# A nanobody against a CopY family transcriptional regulator

The target, a CopY family transcriptional regulator, has the sequence: MRRLGELEAEIMDRLWAWRRPTTVREIVDDINEHRPVAYTTVMTVASILYNKGWLLRAKEGRAWVYSPVRSREEYTAALMEDALGTSEDRSAALTHFVEQMGPEEVSALRKALRTAGRRTKA

The starting nanobody has the sequence: EVQLLESGGGEVQPGGSLRLSCAASGFTISSNPMSWYRQAPGKQREWVSTINTDGITLYAESVKGRFTISRDNAKNTLYLQMSSLRAEDTAVYYCARMDFTLTPSGSFKQSDVWGQGTLVTVKP

Here is the predicted structure of the unmutated complex.
Amino acid sequence: MRRLGELEAEIMDRLWAWRRPTTVREIVDDINEHRPVAYTTVMTVASILYNKGWLLRAKEGRAWVYSPVRSREEYTAALMEDALGTSEDRSAALTHFVEQMGPEEVSALRKALRTAGRRTKA
Amino acid sequence: EVQLLESGGGEVQPGGSLRLSCAASGFTISSNPMSWYRQAPGKQREWVSTINTDGITLYAESVKGRFTISRDNAKNTLYLQMSSLRAEDTAVYYCARMDFTLTPSGSFKQSDVWGQGTLVTVKP
């Protein structure tokens, strides 16, 4: 499973943090406060992310605006599911994962399991 | 079992309004990106609007300012409020759950769940 490249991550991080439809110009301007990047480079990578199903896009006037398909947390969950899918023994992998959790994470997991149990129908 | 059922379609005069509903069962709509699509006779299905899990909405240019996507989490129902309807809005409207699975290449594999559709006819 491939992680996001550096620029891909910089784009996604901003879109997840800003929580609004966002133009390439806005992303470029913010990245350029820290390191130089060309508008056309960001535009190309945003289009690639759109084609890969990471982003939605729409026109607002003459400009494309982008938004993530998934929240950061949903993306993280997808990565966890993919990683678990590489295991020959998923139960053992889950056991090891839980054994590494701190108390706050265990509490969150317990809450998530109770919520999932209430929604499960058969 | 996962199901989506659209309703609220019908005939309307130009400039009129309709509200489409999409009742979901077998999953929670607030936990998934949800979309509306439409397909006019003889044309490809086109994207209309999406609401992501954070409540951020996007619209196709052709409907922006006229259509509003929303959801009622307590009723597990997605809506499309359509106003200022035009003849070119005539289509079967589908709601969809955007079910994406991450591939090894870093793309999301699309395996969407679709409703049966509801017909909207805007009289010429």

The site combines nonpolar target residues, including P21, W54, L56, A58 and V69, with charged ones such as R19, E60, R70 and E74. The binder meets it mainly through CDR2, CDR3 and part of its framework. Numbering runs sequentially along each chain and follows no antibody scheme. All structures and outcomes here are computed predictions, and real binding may differ. Each trial mutates the parent, meaning the best design so far.

## CDR2 beside the target's R19 loop

Trial 1, I56A, ranks far worse than the parent. The binder's I56 rests against target R19 and P21, and with alanine there is no reliable model of the complex. A methyl group is probably too short to cover the proline ring and the aliphatic stem of the arginine.

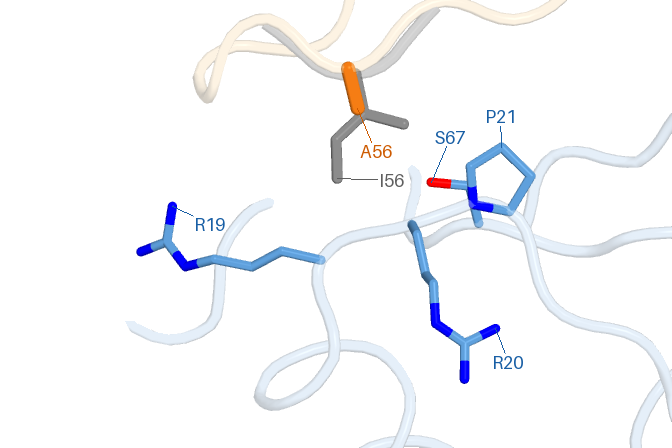
I56A is overlaid on the parent's pose near target R19, R20, P21 and S67, with the old side chain gray, the new one orange and target residues blue. Here and below, any dashes link polar atoms that lie close in one sampled model; only those that persist from model to model count as bonds in the text.

## CDR3 and CDR1

In trial 2, S105G leaves predicted affinity about unchanged. The serine only grazes target R2, and glycine makes no lasting contact. At target R70, a contact from binder P33 appears while the backbone hydrogen bond from binder F100 disappears. The serine side chain seems dispensable, and the parent stays.

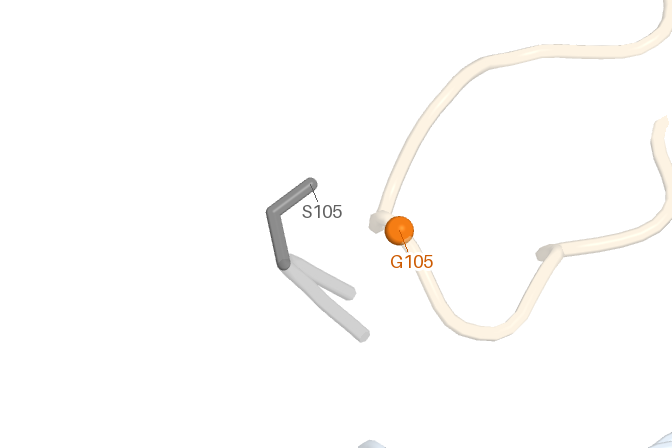
S105G is shown with the parent overlaid on the new pose and no target residue near enough to draw.

Trial 3 pairs F100L with S105T and ranks about level with the parent. Binder F100 lies against target V69 and makes a backbone hydrogen bond to R70, whereas leucine leans on R70. The binder's M98 and D99 pick up the V69 contact and the hydrogen bond, respectively, which may compensate. The threonine brushes target R2 and K52, and binder W47 leaves target A58. Neither mutation is kept.

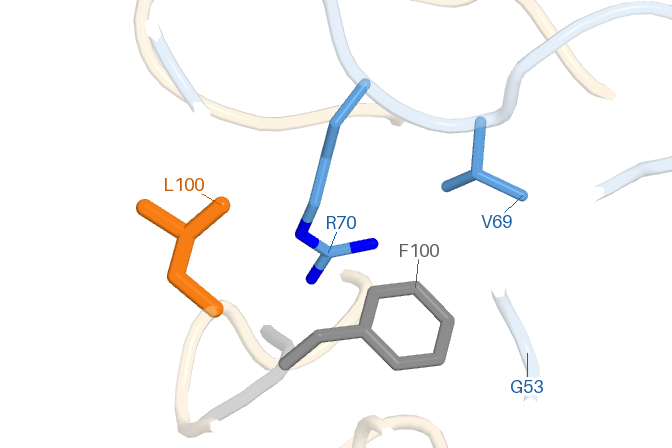
F100L is shown with target G53, V69 and R70.

Trial 4, F100Y, is expected neither to help nor to hurt. Tyrosine gives up the packing on target V69 and the bond to R70, which it now only skims. Since this costs little, the phenylalanine's contacts appear replaceable. The starting design remains the parent.

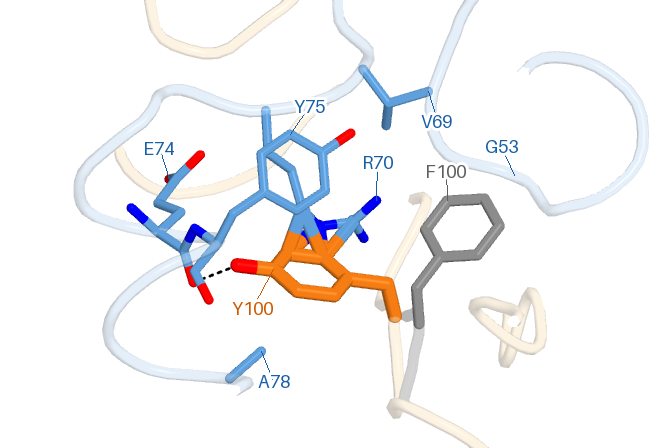
F100Y is shown among target G53, V69, R70, E74, Y75 and A78.

Trial 5 combines N32Y and F100P and is superior by the score. Binder N32 has no stable partner, while tyrosine just reaches target E74; the proline lightly touches target R70. Binder M98 again takes up target V69, and binder D99 makes the backbone hydrogen bond to R70. Binder T28 gains a hydrogen bond to target R119, while binder D54 loses its salt bridge to target R19. Proline may restrain CDR3 in a useful shape, but the two effects cannot be separated. Both mutations are carried forward.

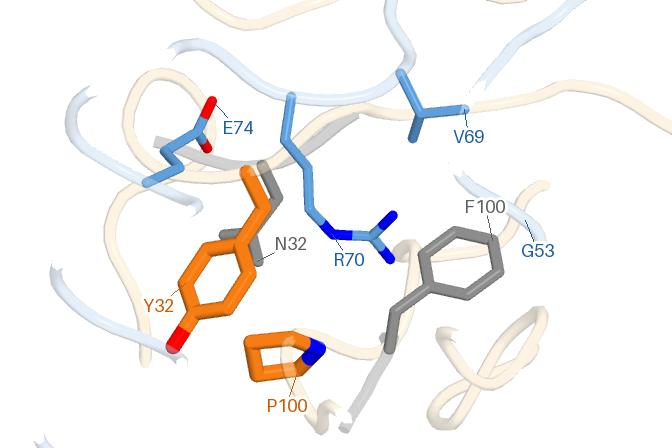
N32Y and F100P are shown with target G53, V69, R70 and E74.

With L102F and F108W in trial 6, predicted affinity decreases. In this parent L102 contacts target W54, and phenylalanine extends that to R70, E74, Y75 and A78. Binder F108 lies over target G53, W54 and R70, its backbone bonded to that of K52. Tryptophan instead covers target N51, K52 and G53 and bonds to the N51 backbone.

Binder G106 and S107 lose their holds on target W54 and K52, and the bond to target R119 goes, although the R19 salt bridge returns and binder P100 bonds to target R70. The larger rings may unseat this stretch of CDR3, and the pair is dropped.

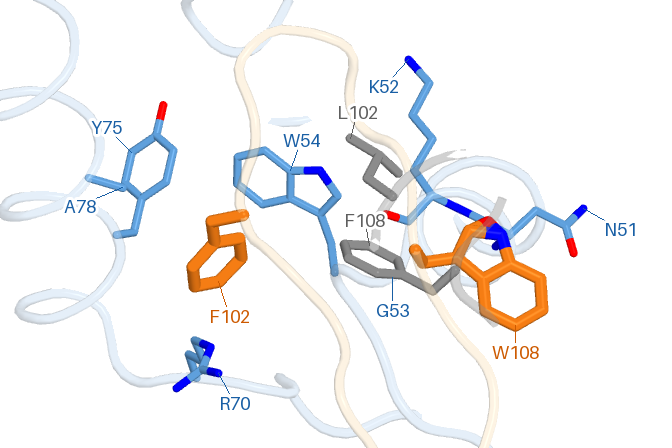
L102F and F108W are shown with the parent overlaid on the new pose, near target N51, K52, G53, W54, R70, Y75 and A78.

Trial 7, T28Q, is equivalent by the score. The threonine's hydrogen bond to target R119 gives way to glutamine packing against the same residue. This peripheral contact seems to accept either arrangement, and the binder keeps T28.

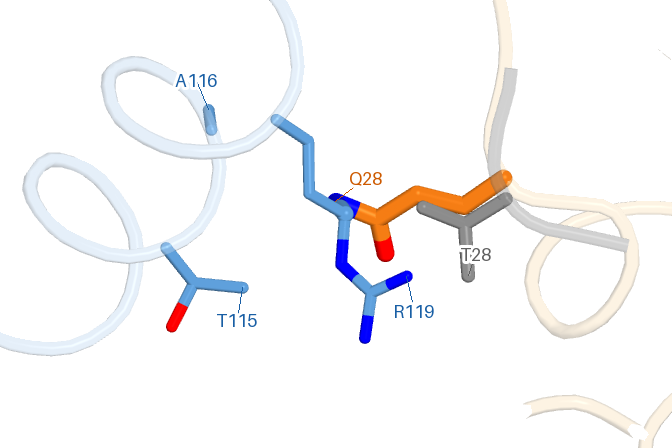
T28Q is shown beside target T115, A116 and R119.

## Around target P68 to E74

Trial 8, D54M, ranks better. In this parent the aspartate has only faint contact with target R19 and S71. Methionine settles against R19, P68 and S71 and makes a backbone hydrogen bond to R19. A carboxylate without a firm partner is costly to remove from water, so a flexible nonpolar chain plausibly suits this surface better. M54 enters the parent.

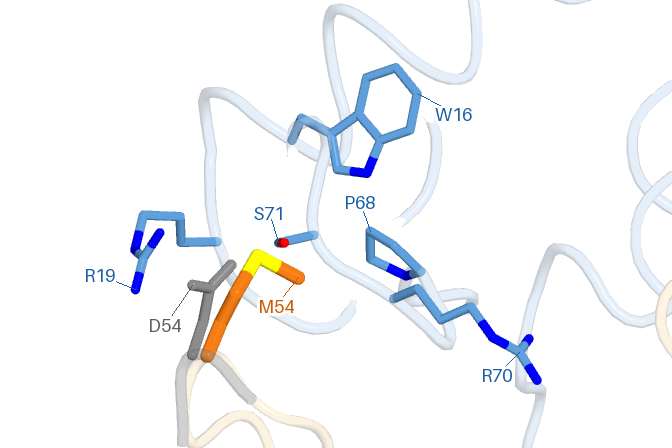
D54M is shown with target W16, R19, P68, R70 and S71.

In trial 9, T53N is expected to hurt. Threonine both hydrogen-bonds to target E74 and packs against it, while asparagine preserves only the bond. The fit of the branched, methyl-bearing side chain therefore seems to matter, and T53 is retained.

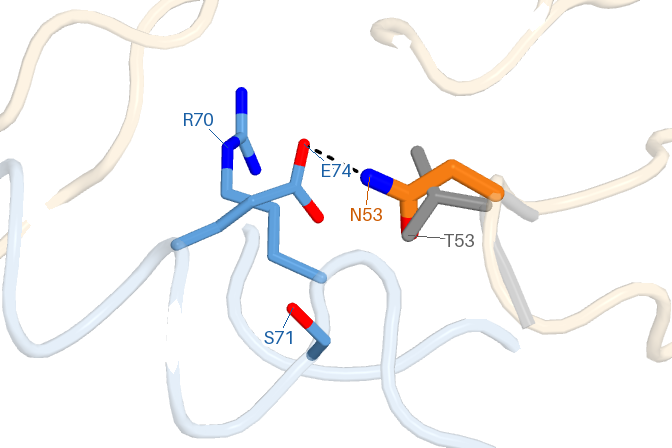
T53N is shown beside target R70, S71 and E74.

Trial 10 introduces I29V and P100L, and predicted affinity increases. Binder position 29 has no persistent contact before or after. The proline only skirts target R70 and A78, whereas leucine sits directly on target V69. Binder M98 leaves V69, and binder D99 and F108 release target R70. The leucine contact is a plausible cause, but leucine brought no gain in the setting of trial 3, and an indirect effect of valine is possible. Both mutations are kept.

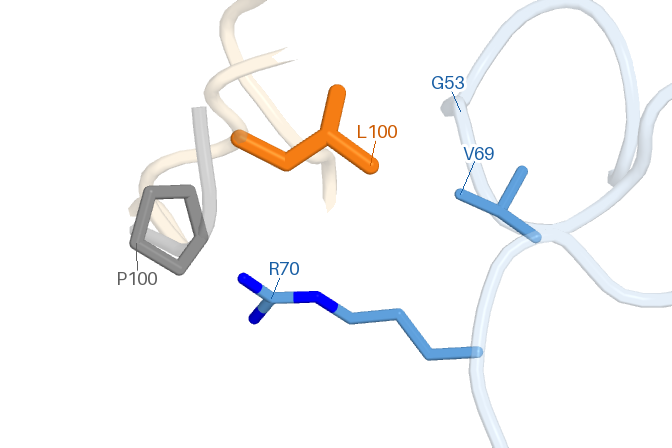
P100L is shown with target G53, V69 and R70.

Trial 11, N52M with T53M, is far inferior by the score. In the parent, N52 hydrogen-bonds to the backbone of target P68, and T53 to target E74. The variant cannot be placed on the target with confidence. Methionine cannot donate either bond and adds length, so lost polar pairing and crowding are both likely causes. The parent stands.

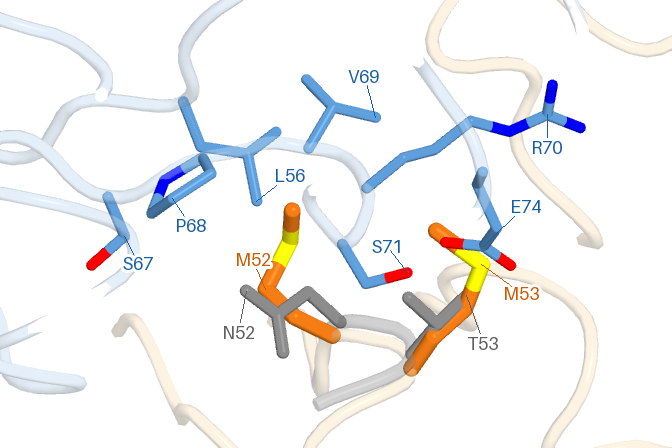
N52M and T53M are overlaid on the parent's pose near target L56, S67 to S71 and E74.

## The target's strands and adjoining loops

In trial 12, L58N and F108T together rank far worse. Binder L58 spans target P21, L56, R57 and A58; asparagine retains only A58 and adds a hydrogen bond to target S67. Threonine at binder 108 loses both the ring's packing on target G53 and W54 and the backbone bond to K52. Binder T50, L100 and G106 also lose contacts, although M98 regains target V69. Two hydrophobic patches are stripped at once, so neither alone can be blamed, and both mutations are discarded.

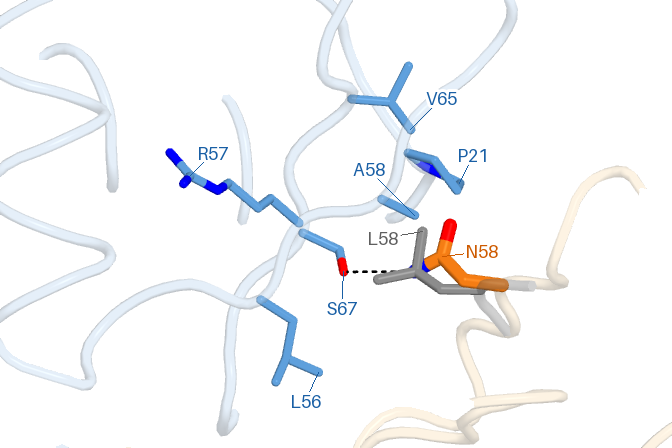
L58N is shown with target P21, L56, R57, A58, V65 and S67.

Trial 13 makes L58H and F108Y at the same positions and is inferior by the score. Histidine keeps the leucine's partners, adds target V65, Y66 and S67, and hydrogen-bonds to S67. Tyrosine reproduces the phenylalanine's contacts. Binder M98 shifts from target L56 to V69, which binder L100 leaves, while binder I56 and E61 gain contacts. This broader footprint does not explain the decline, though burying polar groups may carry a cost. The parent is unchanged.

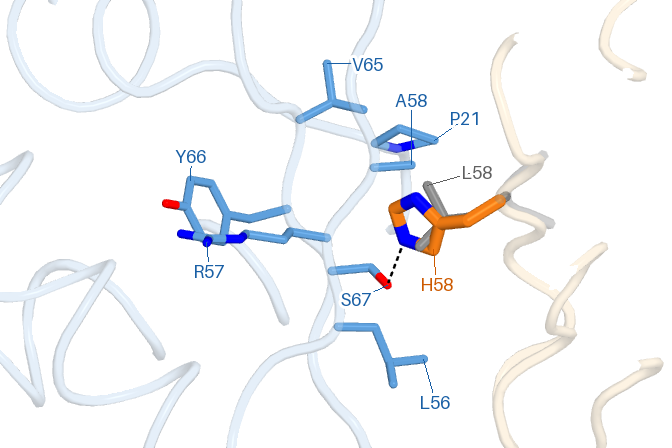
L58H is shown with target P21, L56 to A58 and V65 to S67.

With N52T and M54D in trial 14, predicted affinity decreases sharply. Threonine hardly reaches target P68 and V69 and lacks the asparagine's bond to the P68 backbone. Aspartate trades the methionine's packing on target R19 and S71 for a glancing contact with S71. Binder E61 also loses its bond to the backbone of target G61. Trial 8 suggests that aspartate accounts for some of the loss, and the missing P68 bond probably adds to it. Neither mutation is retained.

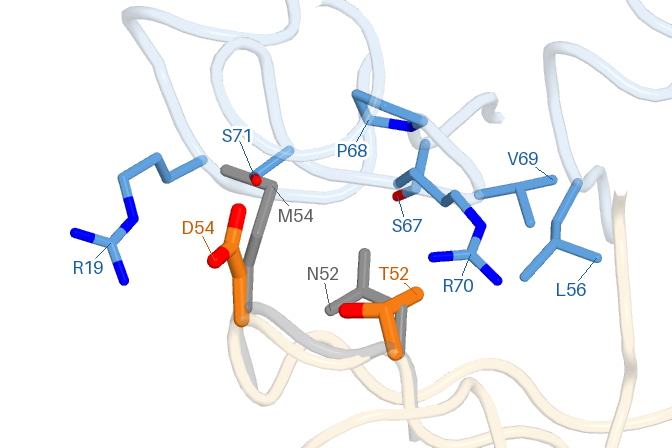
N52T and M54D are shown with target R19, L56 and S67 to S71.

Trial 15, N52F with G106W, is expected to hurt greatly. The parent's N52 bonds to target P68 and its G106 makes a backbone hydrogen bond to target W54; the variant has no dependable binding geometry. Phenylalanine cannot supply the asparagine's bond, and tryptophan may crowd a turn suited to glycine. Either could be responsible, and both are set aside.

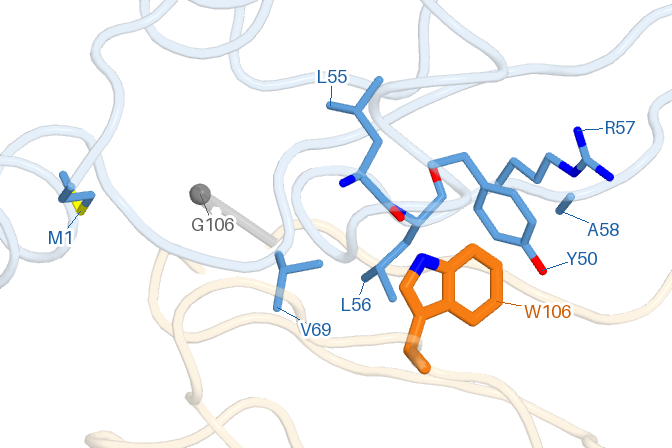
G106W is overlaid on the parent's pose, with target M1, Y50, L55 to A58 and V69 drawn.

In trial 16, P33G and M98L rank worse. Binder P33 rests on target V69, a contact that glycine does not maintain. Binder M98 reaches target L56, while leucine only grazes V69 and R70. The bond from binder E61 to target G61 is lost too. Thinner nonpolar packing, perhaps with a looser CDR1, may explain the result, and the parent is kept.

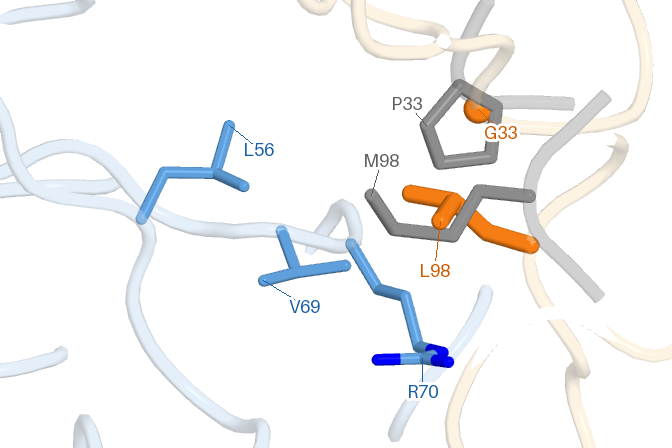
P33G and M98L are shown with target L56, V69 and R70.

## The interface as a whole

The best design comes from trial 10 and differs from the start by I29V, N32Y, D54M and F100L. It ranks far better than the start, and its interface is predicted with moderate confidence.

Its sequence is: EVQLLESGGGEVQPGGSLRLSCAASGFTVSSYPMSWYRQAPGKQREWVSTINTMGITLYAESVKGRFTISRDNAKNTLYLQMSSLRAEDTAVYYCARMDLTLTPSGSFKQSDVWGQGTLVTVKP

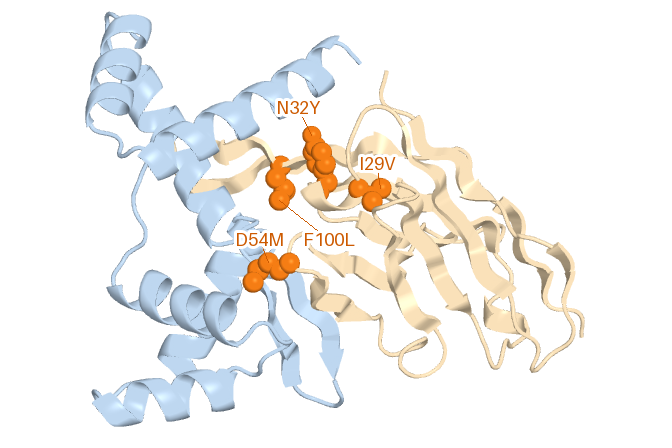
The final complex is shown with the target pale blue, the binder pale orange and the side chains that differ from the start as orange spheres.

The predictions favor a CDR2 that combines compact polar residues with hydrophobic ones. Binder N52 bonds to the target's P68 backbone, and T53 both bonds to and packs against target E74. Binder M54, I56 and L58 cover the target's R19 to P21 loop and L56 to A58 strand. Single mutations support the choices at 53, 54 and 56, while the evidence at 52 and 58 comes from pairs.

Elsewhere, also on the evidence of pairs, the favored binder places P33 and L100 on target V69, M98 on target L56, and a small G106 and aromatic F108 beside target W54. Binder positions 28 and 105 tolerate the changes tried, and position 100 accepts several side chains. The predictions argue against truncating 56, returning aspartate to 54, replacing 52 or 53, making 58 polar, or adding bulk at 102, 106 and 108. Extra contacts alone are no assurance of higher predicted affinity.